# Editing a nanobody against HsaB

This site on HsaB, the reductase subunit of an actinomycete flavin-dependent monooxygenase, posed a mixed chemical problem: a binder had to accommodate charged arginines alongside aromatic and small nonpolar side chains.

Target sequence: MTDTLTGTDLPELDPTLMRHVLGHFATGVVAITGIDPETGQPTGLAANSFTSVSLDPPLIAFCVAATSTSWPRVRAAGRYVVNILAAAQEPVCRQLAARGADKFQGLDWTPSPLGAPVLGECLAWIEAEPQAEHEAGDHTIVVSRVRSLHATDRDPLVFFRGRYGSLGTPR

Starting nanobody: QLQLVESGGGLVQAGGSMRLSCAASRNIKNYLVGWHRQAPGKQRELVAHIDGGITDFADSVKGRFTISRDNTKNTVYLQMNSLKVEDTAVYYCAADKDYGMDADWGQGTQVTVSS

Folding the sequences together gives this model.
């Protein structure tokens, strides 16, 4: 087809090309952590689709896959921490991104003011509660109200083209 | 949960070749599949990944390793040529549909390159 389609009849894009192109947008990495209300144990998931939304009211957002087995447990907690990961925390990210295993085995954490897990040595953390969710294809956009937050002086973990990295030499 | 089983590891002399296989429990056509490795005392690092027809490699292995997939066998292969002692590691297969943030991992296969 040589012509641009209009309206709702656009051609379906290849998911491989989609991931390839989107991976060129370098991001930080977050771990979203909560206390599973059924077990009383910490759990979490990794994400790179995090963004600020609003300063007043203070809102953030992240996207979670509809197939995530971890997000329903974190959501059920009703409060969670978005941990902005430091460069040294690639192993923490990989552990939380893996399915199945004990996700918190060997991880250091302390409770936030509302009792959610703050990961040790993270770059920054944001304690939040869910405010709205929007179904968006194979993901859900989760808008969250910020309750407390803190930052440290560490370098960020970066995700770029399917690889973890760190910041290069600053200008 | 997608199950992944690595095989093909073992002992090989420097300069040699080895092929690793990652067999998946179901169709992985639409997954990003990667090989990672972890040497003792080191962080796990990406070696190569394949997504459809698009491949990418760590600089340390470019020109020596190739990656391919056979969707009829639900298997991804890592062909390792011109092996060096520094390639010694446990090699893990990972498969993911969510940009690398929600991956299923295999248990790993040991590759040991002797001088």
């Amino acid at each position: 087809m040589t012509d641009t389609l209009t309206g709702t009849d656009l051609p379906e894009l290849d998911p491989t090309l989609m991931r390839h192109v989107l991976g060129h947008f370098a991001t930080g990495v977050v771990a979203i952590t909560g206390i599973d209300p059924e077990t009383g144990q910490p759990t979490g998931l990794a994400a790179n689709s995090f963004t600020s939304v609003s300063l007043d009211p203070p809102l953030i957002a992240f996207c979670v896959a509809a197939t995530s087995t971890s997000w329903p447990r974190v959501r059920a907690a009703g409060r969670y921490v978005v941990n902005i990961l430091a460069a040294a925390q690639e192993p923490v990210c990989r552990q939380l991104a893996a399915r199945g295993a004990d996700k918190f085995q060997g991880l250091d954490w302390t409770p936030s003011p509302l009792g959610a897990p703050v990961l040790g040595e993270c770059l920054a953390w944001i304690e939040a509660e869910p405010q709205a969710e929007h179904e968006a294809g194979d993901h859900t956009i989760v808008v969250s109200r910020v309750r407390s937050l803190h930052a440290t002086d560490r370098d960020p973990l970066v995700f770029f083209r399917g690889r973890y990295g760190s910041l290069g030499t600053p200008r | 949960q997608l199950q992944l089983v690595e095989s093909g590891g073992g002992l090989v002399q420097a300069g040699g070749s080895m092929r690793l296989s990652c067999a998946a429990s179901r169709n992985i056509k639409n997954y990003l599949v990667g090989w990672h490795r972890q040497a003792p005392g080191k962080q796990r690092e990406l070696v190569a990944h394949i997504d459809g027809g698009i491949t990418d490699f760590a600089d340390s292995v470019k020109g020596r390793f190739t990656i391919s997939r056979d969707n009829t066998k639900n298997t991804v292969y890592l062909q390792m040529n011109s092996l060096k002692v520094e390639d010694t590691a446990v090699y893990y297969c990972a498969a993911d549909k969510d940009y690398g943030m929600d991956a299923d991992w295999g248990q790993g296969t040991q590759v040991t390159v002797s001088s």

All structures and binding effects described here were computed, and none was measured. Each mutant was compared with the parent sequence, the best design up to that point. Numbering is sequential along each chain, without an antibody scheme.

## G to N at position 100

With G to N at position 100, the nanobody was predicted to bind worse. This CDR3 glycine had only grazed target F159 and Y164, and the mutant could not be placed reliably. Glycine's small size or backbone freedom may have mattered.

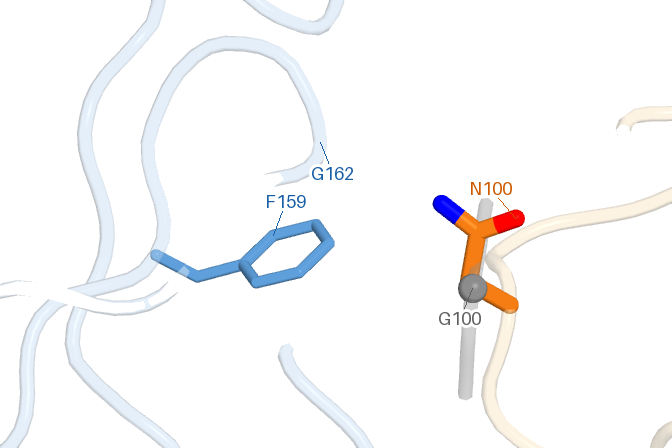
G to N at position 100 near target F159 and G162, with the old residue gray, the new orange and the target blue. Throughout, dashed lines are the polar contacts of just the one model drawn; the discussion ignores those that don't recur across predictions.

## D to Y at position 51

Computed binding went down sharply with D to Y at position 51. The CDR2 aspartate had hydrogen-bonded to target T16 and formed a salt bridge with target R19. Tyrosine gave no dependable pose, plausibly because it replaced a compact negative charge with bulk.

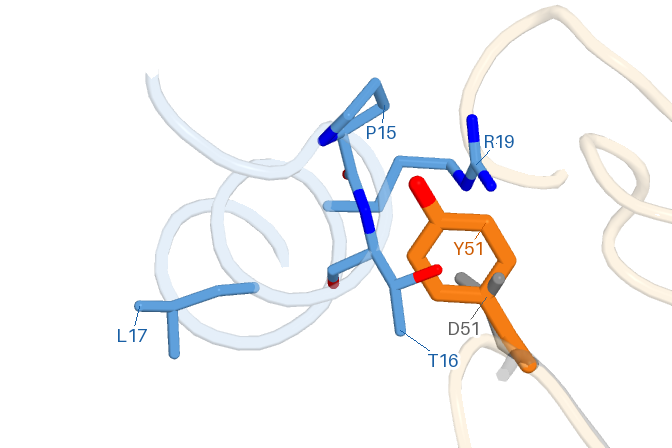
D to Y at position 51, overlaid on the parent's pose, near target T16 and R19.

## Y to V at position 99, G to R at position 100

Combining Y to V at position 99 with G to R at position 100 made the modelled interface deteriorate badly. The tyrosine had rested against target R19 and L22. The mutant's placement was uncertain, and neither edit could be blamed alone.

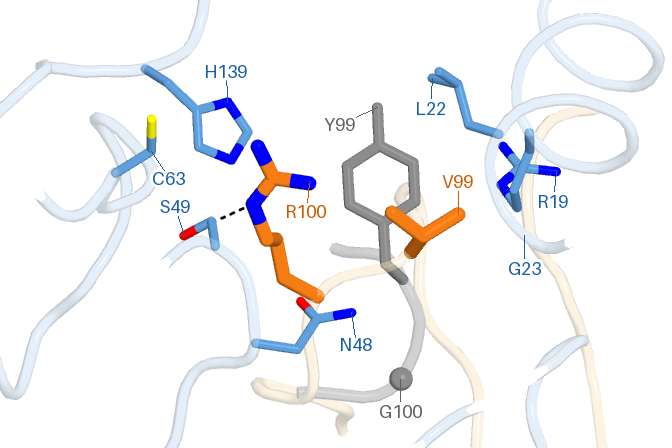
Y to V at position 99 and G to R at position 100, near target R19, L22 and N48.

## L to D at position 32

The mutant with L to D at position 32 was predicted to bind better and became the parent sequence. Both residues at this CDR1 position only brushed target R19, though aspartate may have attracted its charge from a distance. Elsewhere, binder M101 gained packing against target V29 and C93, and binder D102 against target R99, while binder H49 lost its packing with target G162.

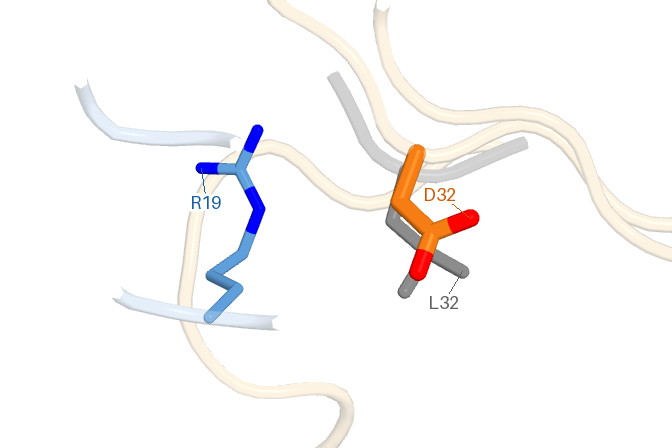
L to D at position 32, beside target R19.

## Y to W at position 99

Computed binding was essentially unchanged by Y to W at position 99, so tyrosine stayed. The larger ring kept target R19 and L22 but traded target H139 for M18. Losses nearby, including a backbone hydrogen bond between binder A103 and target A97, may have offset any gain.

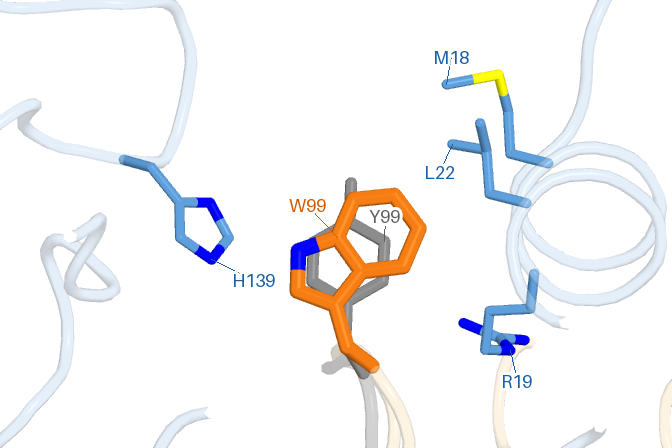
Y to W at position 99, among target M18, R19, L22 and H139.

## D to P at position 56, F to D at position 57

With D to P at position 56 and F to D at position 57, the mutant was predicted to bind far more weakly. These CDR2 residues had held target R163 through a salt bridge and a backbone hydrogen bond, respectively. No reliable complex emerged. Proline may have distorted the backbone, but the effects were not separable.

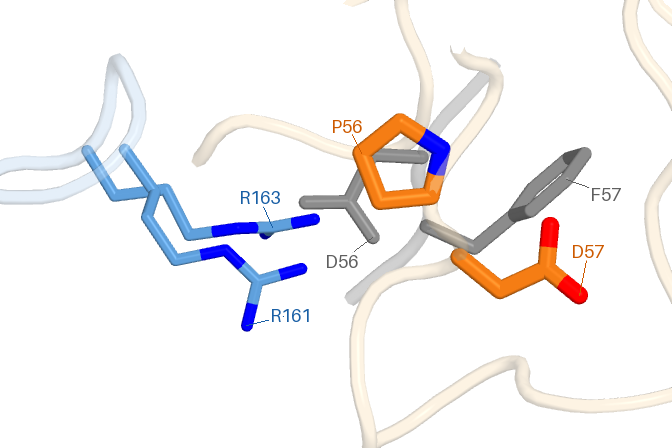
D to P at position 56 and F to D at position 57, overlaid on the parent's pose, near target R161 and R163.

## A to I at position 103

The modelled interface improved with A to I at position 103, and the edit was carried forward. Both residues made the same backbone hydrogen bonds from CDR3 to target A97 and R99, so the contacts did not explain the gain. Branched isoleucine may have steadied an extended backbone.

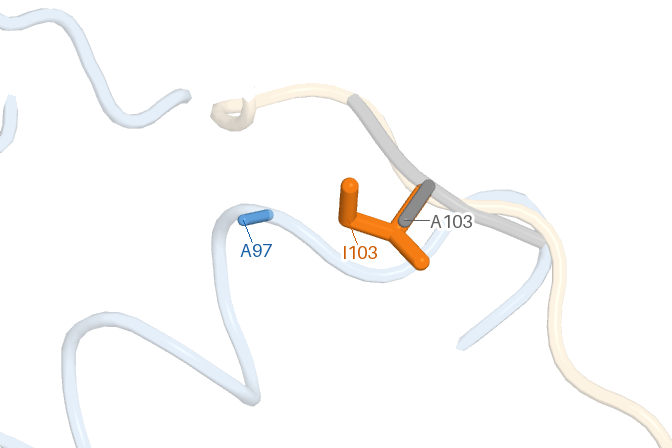
A to I at position 103, beside target A97.

## D to Q at position 98

Changing D to Q at position 98 sent computed binding far down. The CDR3 aspartate had hydrogen-bonded to target H139. Glutamine can also form hydrogen bonds, yet it gave no trustworthy pose, suggesting that charge or length mattered.

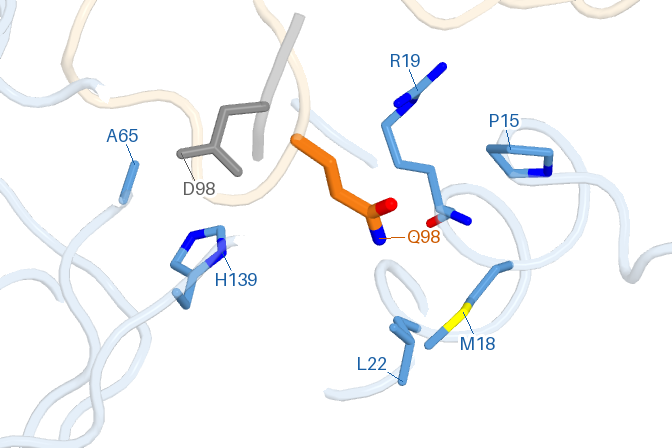
D to Q at position 98, near target M18, R19 and H139.

## D to Q at position 51, D to W at position 56

The mutant carrying D to Q at position 51 and D to W at position 56 was predicted to bind much worse. It lacked the charges that had paired with target R19 and R163, and its position was unresolved. Either edit, or both, could have been responsible.

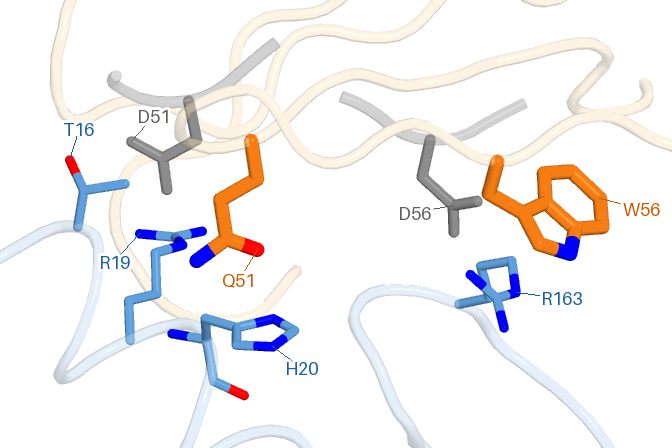
D to Q at position 51 and D to W at position 56, near target T16, R19 and R163.

## G to I at position 52

After G to I at position 52, the modelled interface deteriorated severely. This CDR2 glycine had lightly touched target T16. Isoleucine left the pose in doubt, perhaps through crowding or strain next to binder D51.

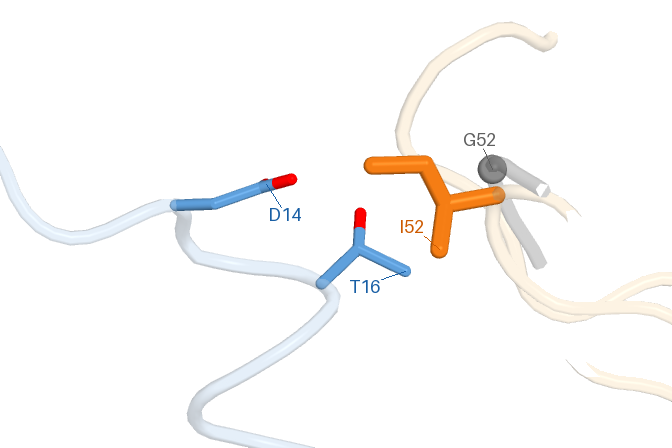
G to I at position 52, near target D14 and T16.

## Y to V at position 99

On its own, Y to V at position 99 lowered computed binding greatly. Tyrosine had lain against target R19, L22 and H139, a spread that short valine probably could not span. The mutant had no convincing placement.

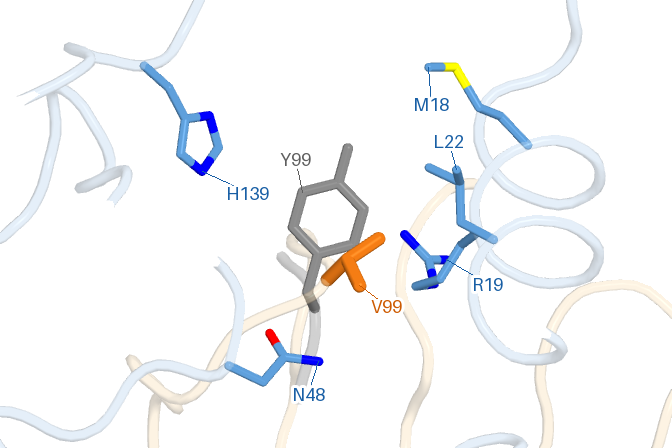
Y to V at position 99, near target R19, L22 and H139.

## G to S at position 100

With G to S at position 100, the nanobody was predicted to bind far more weakly. Glycine had skimmed target A97 and F159, whereas serine, like asparagine, gave no reliable pose. Even a small side chain seemed hard to accommodate.

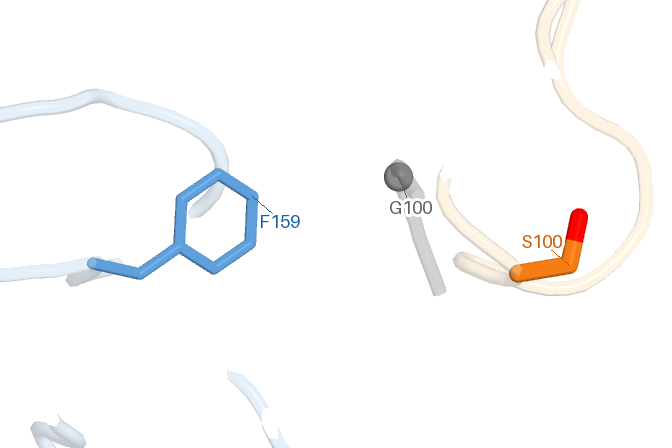
G to S at position 100, overlaid on the parent's pose, beside target F159.

## D to R at position 32, Y to I at position 99

Computed binding fell steeply with D to R at position 32 and Y to I at position 99. The arginine gained a hydrogen bond to the backbone of target G162, but isoleucine only grazed target R19, N48 and F159, losing tyrosine's packing. Binder M101 also lost its packing with target V29. The missing ring and repulsion from target R19 were both possible causes.

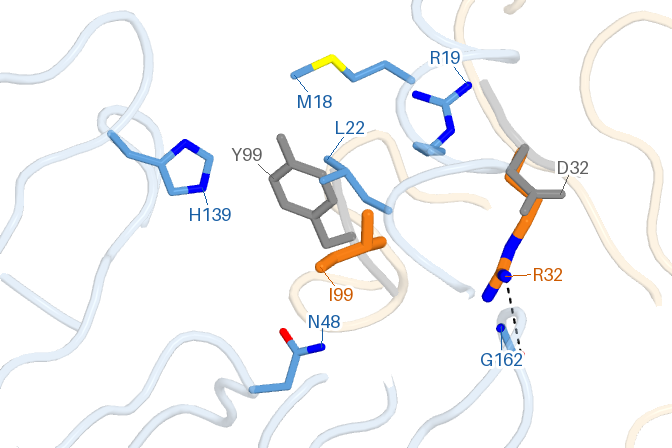
D to R at position 32 and Y to I at position 99, near target R19, L22 and G162.

## M to I at position 101

The edit M to I at position 101 made the modelled interface much worse. Methionine had nestled among target V29, A46, A47, N48, C93 and F159. Isoleucine is also nonpolar but yielded no dependable complex, suggesting that this pocket needed a longer, unbranched chain.

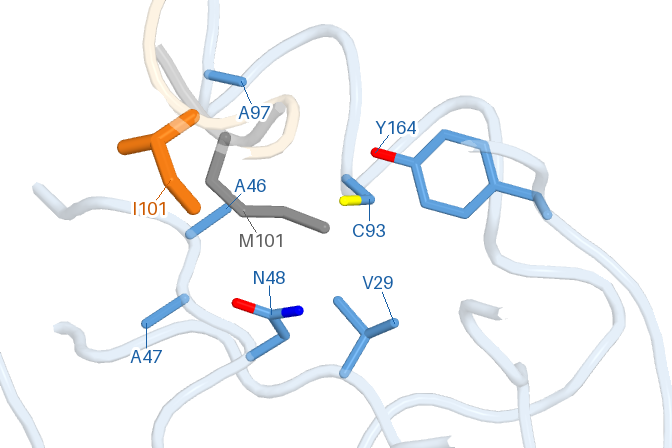
M to I at position 101, among target V29, A46, A47, N48 and C93.

## Y to W at position 99, alongside I103

In the parent sequence now carrying I103, Y to W at position 99 gave a mutant predicted to bind more tightly, and the edit was kept. Tryptophan retained target R19, L22 and H139, reached target M18 and hydrogen-bonded to H139. Only binder position 103 differed from the earlier, neutral attempt, so the ring's value apparently depended on the rest of the loop.

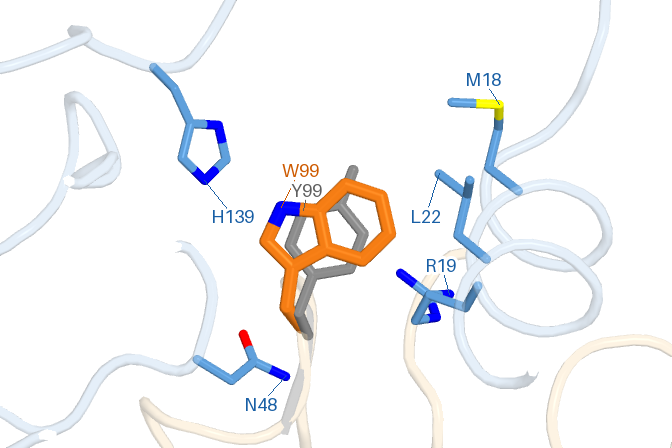
Y to W at position 99, near target M18, R19, L22 and H139.

## D to W at position 56, D to S at position 96

Computed binding went up with D to W at position 56 and D to S at position 96, and both entered the parent sequence. Tryptophan replaced the salt bridge to target R163 with packing, while serine gave up a marginal contact with target R19. Binder H49 gained a hydrogen bond to target R163 and binder I103 packed against target A97, although binder W99 lost its hydrogen bond to target H139. This mutant alone could not apportion the credit.

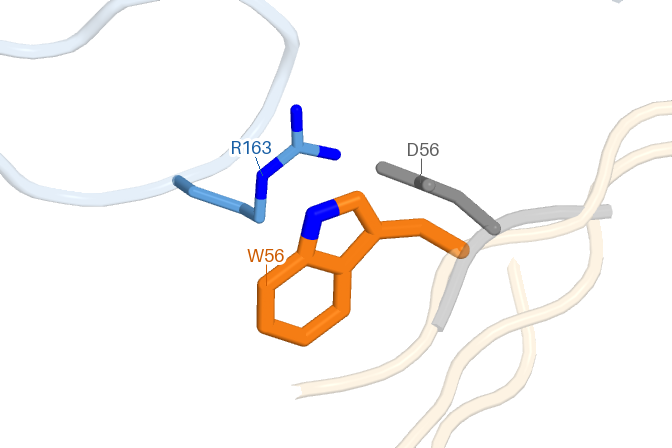
D to W at position 56, beside target R163.

## W to D at position 56

Reverting W to D at position 56 gave a mutant predicted to bind worse, so tryptophan stayed. Target R163 regained the salt bridge and a backbone hydrogen bond with binder F57, but lost its contacts with binder L46 and H49. With binder S96 present, a broad ring apparently suited this arginine better than an opposite charge did.

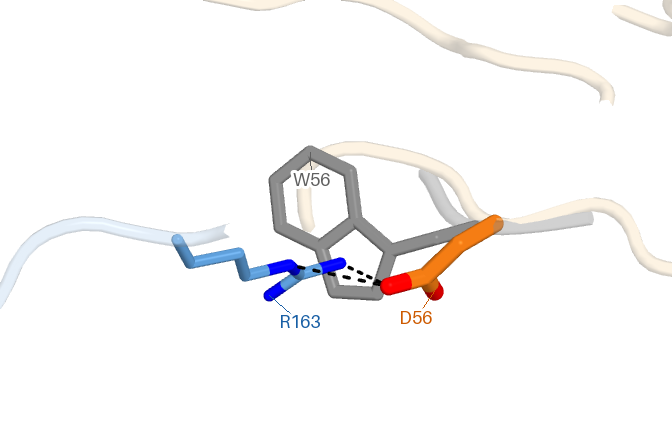
W to D at position 56, beside target R163.

## What the predictions favored

The best design carried L to D at position 32, D to W at 56, D to S at 96, Y to W at 99 and A to I at 103. It was predicted to bind far better than the start, with a confidently modelled interface.

Final sequence: QLQLVESGGGLVQAGGSMRLSCAASRNIKNYDVGWHRQAPGKQRELVAHIDGGITWFADSVKGRFTISRDNTKNTVYLQMNSLKVEDTAVYYCAASKDWGMDIDWGQGTQVTVSS

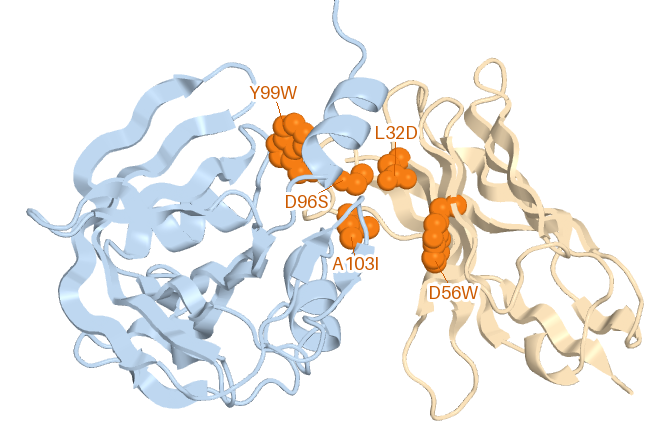
The final complex, with the target pale blue, the binder pale orange and side chains that differ from the start as orange spheres.

The predictions favored a binder anchored by CDR3, with flexible M101 in the largely nonpolar pocket and a large aromatic at 99 against target M18, R19 and L22. They preferred isoleucine to alanine at binder position 103, flanked by D102 and D104, which paired with target R99 but were never varied.

Aspartate was favored at binder positions 32 and 51, near target R19, and at binder position 98. Target R163 was better served by tryptophan at binder position 56, at least alongside S96. Within the binder, the predictions argued against replacing glycine at 52 or 100, putting branched aliphatic residues at 99 or 101, and removing the charge at 51 or 98.